Scientist: Which surface does this 66-residue minibinder cover? The target is a GOLPH3/VPS74 family protein from Mangrovihabitans endophyticus.

Target: MAKNKVDPPSSSVSAWYREPQDRLSLVPFADEFFRLAHHDATGRLLLSSPVTAVGLSAALLVELAFSRRIKISDGSVRVEDAAPPADALSHRVLDLISGEPNGHTIRTWLAFLRTFAYEAVAERMT

Starting binder: MKLTKEQKKRIGYLLSFVIEQYRAAKDPSDEITDEAIDDLEKLRDKIFKVPEEELQKFYKENLGLN

Backbone model:
């Protein structure tokens, strides 16, 4: 019985999303929230721009937490595994967090990430 | 594209987490207003309102929160 976990790097988060039968449901959390925040027909935001950016930032943190790269405890964010995720945006966010070894609160990370989260998620979805 | 029940549930957890962070400590210099958080709560309730017991279990088991 093999206990070693030799998964492709790109599938750790995707395996979480693949529980549904349809491969179209393998979209990351931030992409799902991005789609919900926009009107299907017009593409207009249904939420204020700052709120949308915060939601996307939280989703990016959750993606890393689900892949066991970060841990959120006592309102703070810490790196648990610096192994690069396959997703370039997740990798970028993990690098930013790793660059702050003293750590920061979740609120501080949300405030920082929301400065670019909308554009970064939009680009990942293209 | 349609979201599954599990995807809606996970988004409900996400939004509840954000709301909690912003309501626990207010910063009047923050552009995220109480009204914006109220709007986010309304969106969460339309998508999937997660019972409090399940929220705490989800945070503990999946995000490492207590």

Colleague: It covers a largely helical, hydrophobic face running from the target's F33 and L36 across V54 and V62 to I72 and I106, with R107 and R114 at the rim. Every structure and outcome here is computed, not measured.

Scientist: How does the binder mutation I32V alter recognition of the target?

Colleague: Predicted recognition improves. At the start of the binder's second helix, isoleucine lies against target P50, V54 and R114. Valine touches P50 and V51, while binder L40 gains target F33. The smaller side chain may let the helix settle closer. This candidate becomes the incumbent.

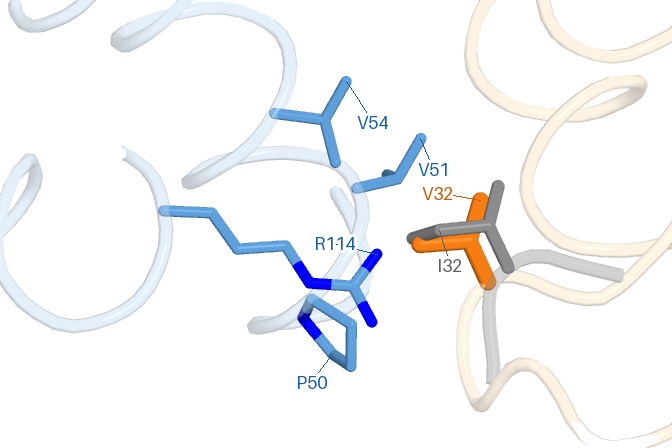
I32V beside target P50, V51, V54 and R114, with the old side chain gray, the new one orange and target residues blue. Throughout, dashed lines are the polar contacts of just the one model drawn; only those that persist from model to model count as bonds in the text.

Scientist: What's E31Q likely to do to binding?

Colleague: Likely diminish it. Glutamate in the second helix rests on target P50, whereas glutamine only grazes R114. Losing that packing, or a negative charge near an arginine, could be the cost. E31 stays.

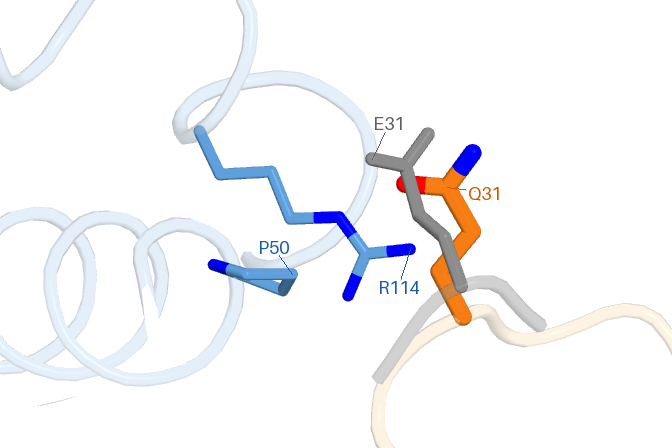
E31Q with target P50 and R114.

Scientist: Does F17Y make it bind better?

Colleague: Yes, predicted binding goes up sharply. Phenylalanine in the first helix contacts target I106. Tyrosine lies against V62 and I72 and hydrogen-bonds to the I72 backbone, so its hydroxyl plausibly anchors the ring at that strand. The binder repositions, its V18 reaching target A58 and its Y22 giving up a hydrogen bond to target R114. Y17 joins V32 in the incumbent.

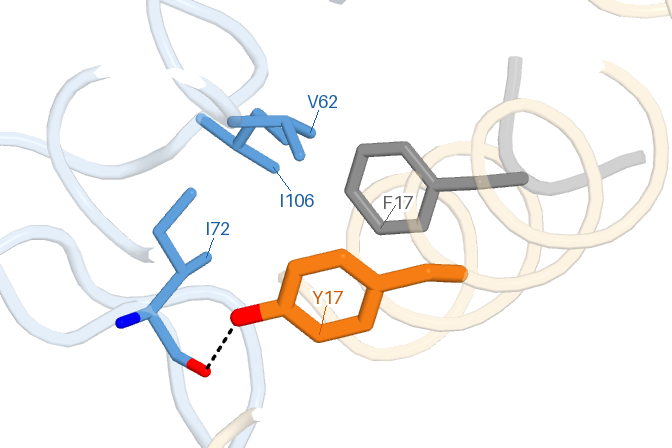
F17Y with target V62, I72 and I106.

Scientist: Which direction does affinity move with L15P?

Colleague: Downward, in the prediction. Leucine packs against target F33, but proline finds no lasting contact and the binder shifts. Proline also lacks the backbone NH a helix needs, so it may distort the first helix. L15 stays.

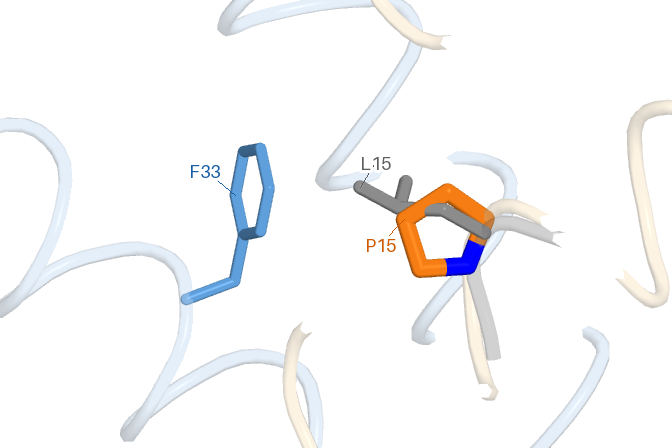
L15P with target F33.

Scientist: How does L63I look for binding?

Colleague: Unremarkable, with modelled binding about the same. Leucine in the binder's tail touches target F66 and isoleucine lets go, suggesting that this contact matters little. The incumbent stands.

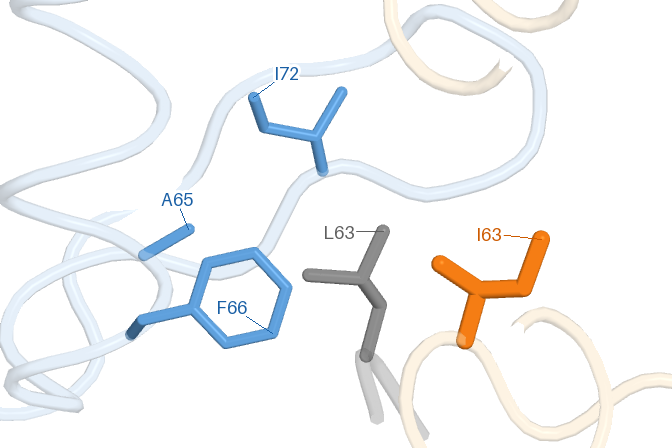
L63I with target A65, F66 and I72.

Scientist: Should L3I be considered a downgrade from the incumbent?

Colleague: No, it is predicted to be essentially a lateral move. Either isomer covers target L36 from the binder's opening loop, so branching seems unimportant here. L3 remains.

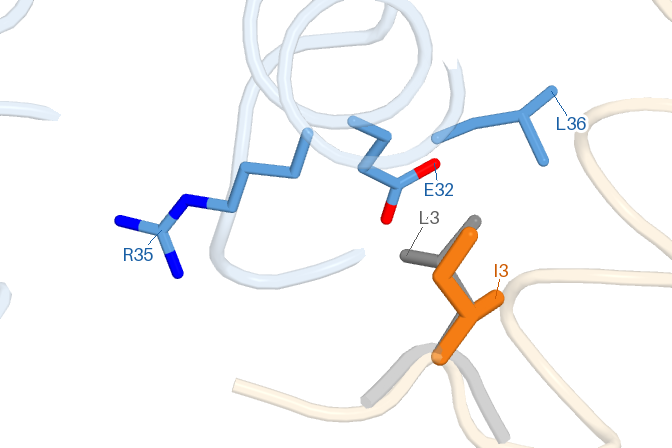
L3I with target E32, R35 and L36.

Scientist: How does Y17Q alter recognition?

Colleague: Predicted recognition worsens greatly, and no reliable binding arrangement emerges. Glutamine can form hydrogen bonds, but it has no ring to lay against target V62 and I72. Polarity alone apparently cannot replace tyrosine, which stays.

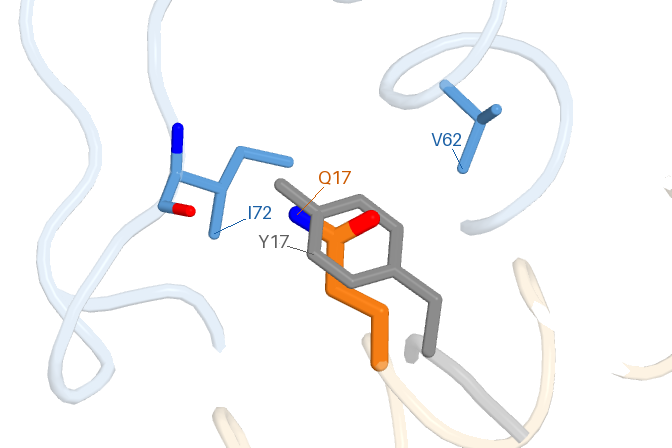
Y17Q laid onto the earlier design's pose, with target V62 and I72.

Scientist: What's M1F/Y13F/E61P likely to do?

Colleague: Likely next to nothing. Binder M1 only brushes target R35 and D40, while F1 packs against both and L36. F13 gains target F66, where tyrosine has no stable partner, and P61 skims the target's N-terminal region. Meanwhile binder I11 loses target L36. Gains and losses may cancel, and the incumbent stands.

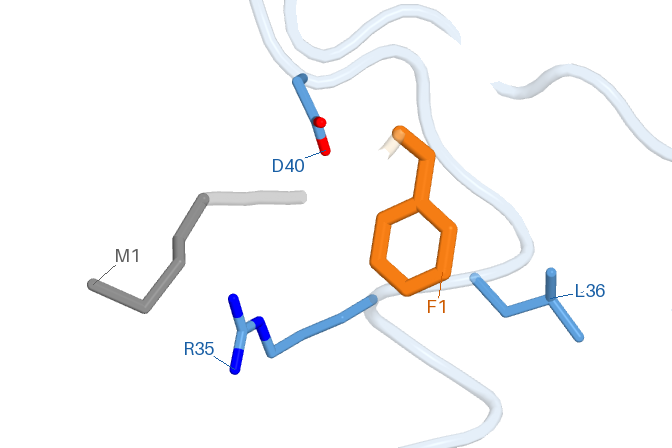
M1F with target R35, L36 and D40, the old binder laid onto the new pose.

Scientist: Does L14F/V32I/L40K bind better?

Colleague: No, it is predicted to bind far worse, and its placement is uncertain. In the incumbent, L14 nestles among target F29, A59 and V62, V32 touches R114, and L40 sits against F33, V51, V54 and G55. Phenylalanine could crowd the first site, and lysine would bring charge into the greasy last one. No single mutation can be blamed, and none is kept.

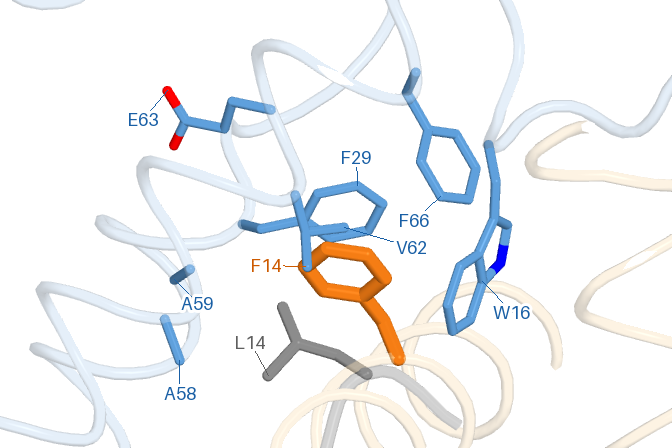
L14F laid onto the earlier design's pose, with target W16, F29, A58, A59, V62, E63 and F66.

Scientist: Which way does affinity move with I11T?

Colleague: Steeply downward, as modelled. From the first helix, isoleucine packs against target E32, F33 and L36. Threonine barely reaches E32 and L36, and the binder moves. It is probably too small and polar for this patch, so I11 stays.

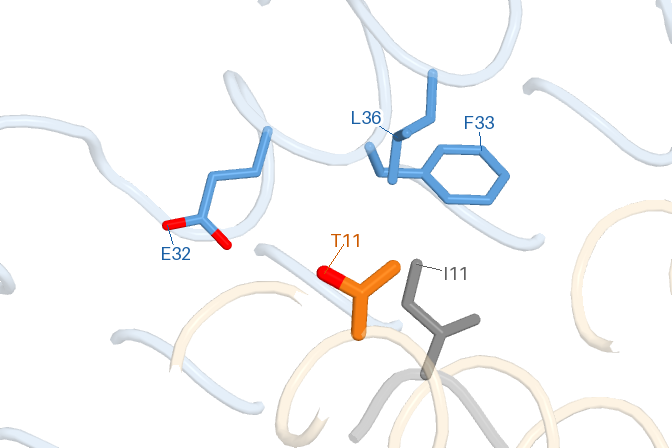
I11T with target E32, F33 and L36.

Scientist: How does S29N look?

Colleague: Predicted binding is about unchanged. In the loop between the first two helices, serine leans on target R107 and asparagine hydrogen-bonds to it. Either small polar residue seems to suit this rim, and S29 remains.

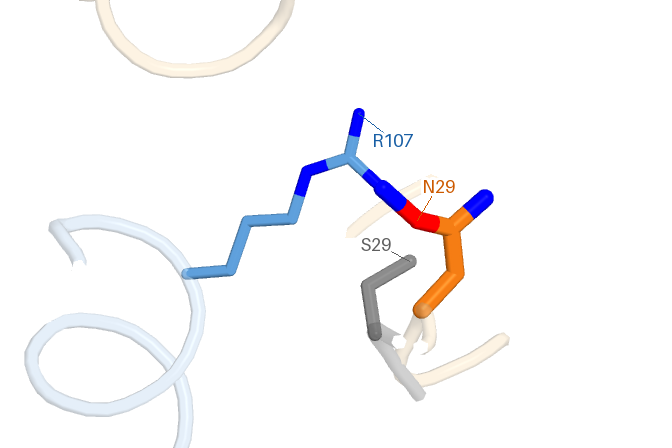
S29N with target R107.

Scientist: Is E61G a downgrade?

Colleague: No, the prediction puts it about level. Neither residue holds a contact with the target from this spot in the third helix, so there is probably little to lose. The incumbent keeps E61.

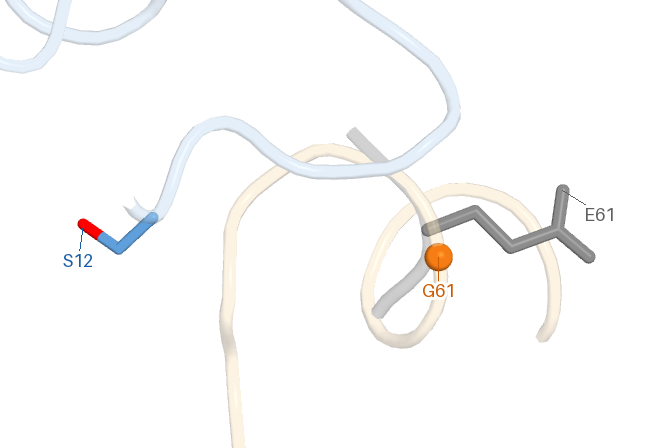
E61G with target S12.

Scientist: How does Q21L/T33I/N62Y alter recognition?

Colleague: Modelled recognition worsens severely. Binder Q21 hydrogen-bonds to the backbone of target D74 and G75. Leucine keeps the packing on I72 and I106 but cannot make those bonds. Binder T33 packs on target V54 and hydrogen-bonds to R114, which isoleucine merely grazes. In the tail, Y62 loses asparagine's contact with target F66, and the whole binder shifts. The missing hydrogen bonds are plausible causes, though their shares are unknown. The incumbent stands.

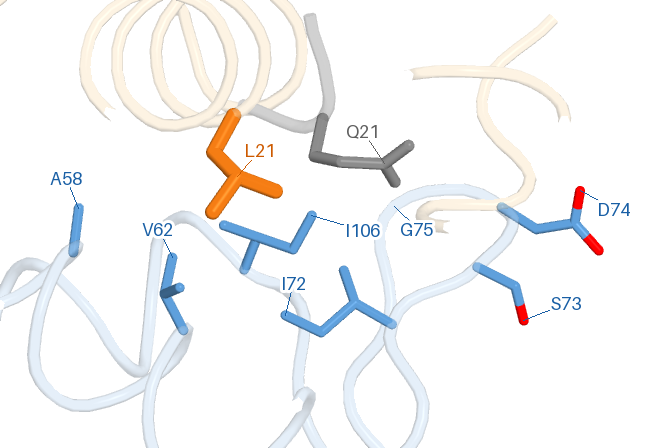
Q21L with target A58, V62, I72, S73, D74, G75 and I106.

Scientist: What's Q56K/F58K/L63I likely to do?

Colleague: Likely enhance binding. In the third helix, K56 forms a salt bridge with target D40, where glutamine has no steady partner. K58 gives up phenylalanine's packing on target W16 and F66, and I63 also releases F66. The pose changes, bringing binder Y59 onto target L46 and binder K60 onto target H39. L63I alone is about neutral, which hints at the lysines, but neither is tested separately. All three enter the incumbent.

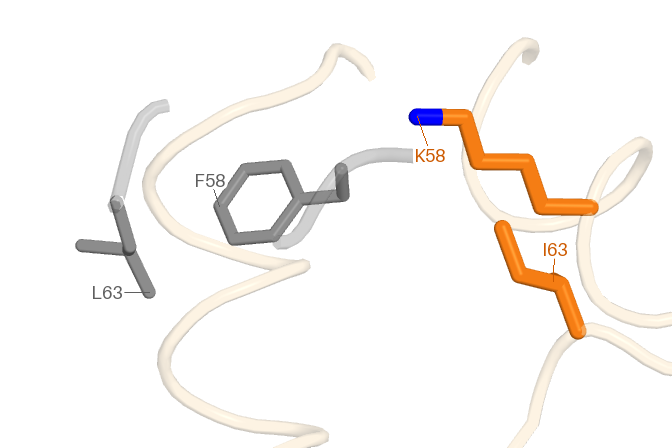
L63I and F58K, the old binder laid onto the new pose, with no target residue close enough to draw.

Scientist: Does K2N/Y17W/V32Q bind better?

Colleague: No, predicted binding falls a long way. Tryptophan still covers target V62 and I72 but loses tyrosine's backbone hydrogen bond. Binder N2 gains a backbone hydrogen bond to target D40, which lysine only brushes, and Q32 adds a hydrogen bond to the contact valine has with target R114. The binder shifts, and its Q7 loses a hydrogen bond to target E32. Tryptophan is a reasonable suspect, but the mutations come together. None is kept.

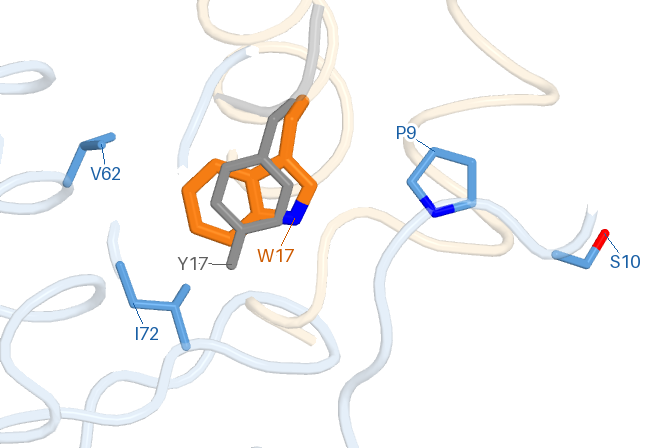
Y17W with target P9, S10, V62 and I72.

Scientist: Which direction does affinity move with Y13E?

Colleague: Downward, by prediction. Tyrosine in the first helix has no stable target contact, and glutamate just skims target W16, so the local contacts do not explain it. The effect may be indirect, since the pose shifts and binder Y59 and K60 lose target L46 and H39. Y13 stays.

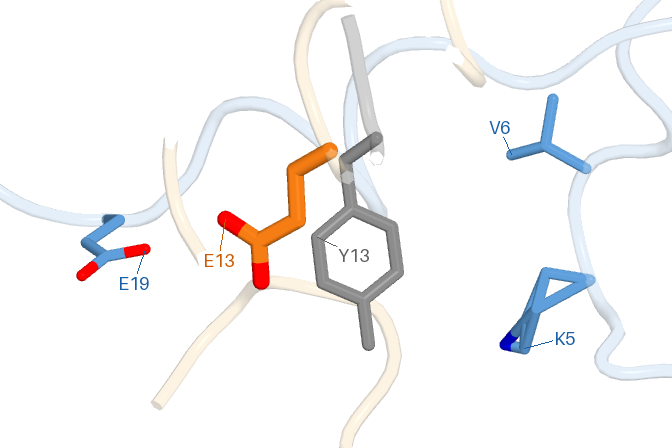
Y13E with target K5, V6 and E19.

Scientist: Which design is best overall?

Colleague: The one carrying F17Y/I32V/Q56K/F58K/L63I. It has a confidently modelled interface and is predicted to bind far better than the start.

Final binder: MKLTKEQKKRIGYLLSYVIEQYRAAKDPSDEVTDEAIDDLEKLRDKIFKVPEEELKKKYKENIGLN

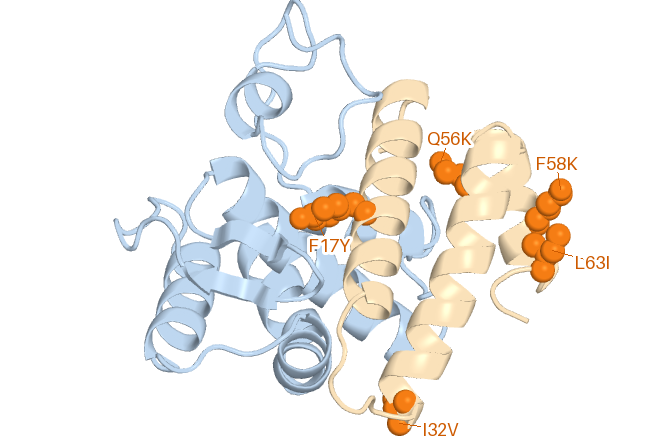
The final complex, target pale blue and binder pale orange, with side chains that differ from the start as orange spheres.

Scientist: So what does this target want from a binder?

Colleague: The predictions favor a hydrophobic centre edged with polar contacts. The clearest preference is tyrosine at binder position 17, its ring against target V62 and I72 and its hydroxyl placed to bond with the backbone. They also favor aliphatic bulk at binder I11, near target F33 and L36, a helix-friendly leucine at 15, glutamate at 31, and valine over isoleucine at 32.

With less certainty, because the evidence comes from combined mutations, they favor binder L14 and L40 on the hydrophobic face, Q21 bonding to the target's D74 and G75 backbone, T33 bonding to target R114, and K56 opposite target D40. Binder positions 3, 29, 61 and 63 tolerate the substitutions tried. The predictions argue against proline within the first helix, glutamate at 13, and smaller polar replacements at 11 or 17, and they suggest caution about burying charge or giving up the hydrogen bonds at the rim.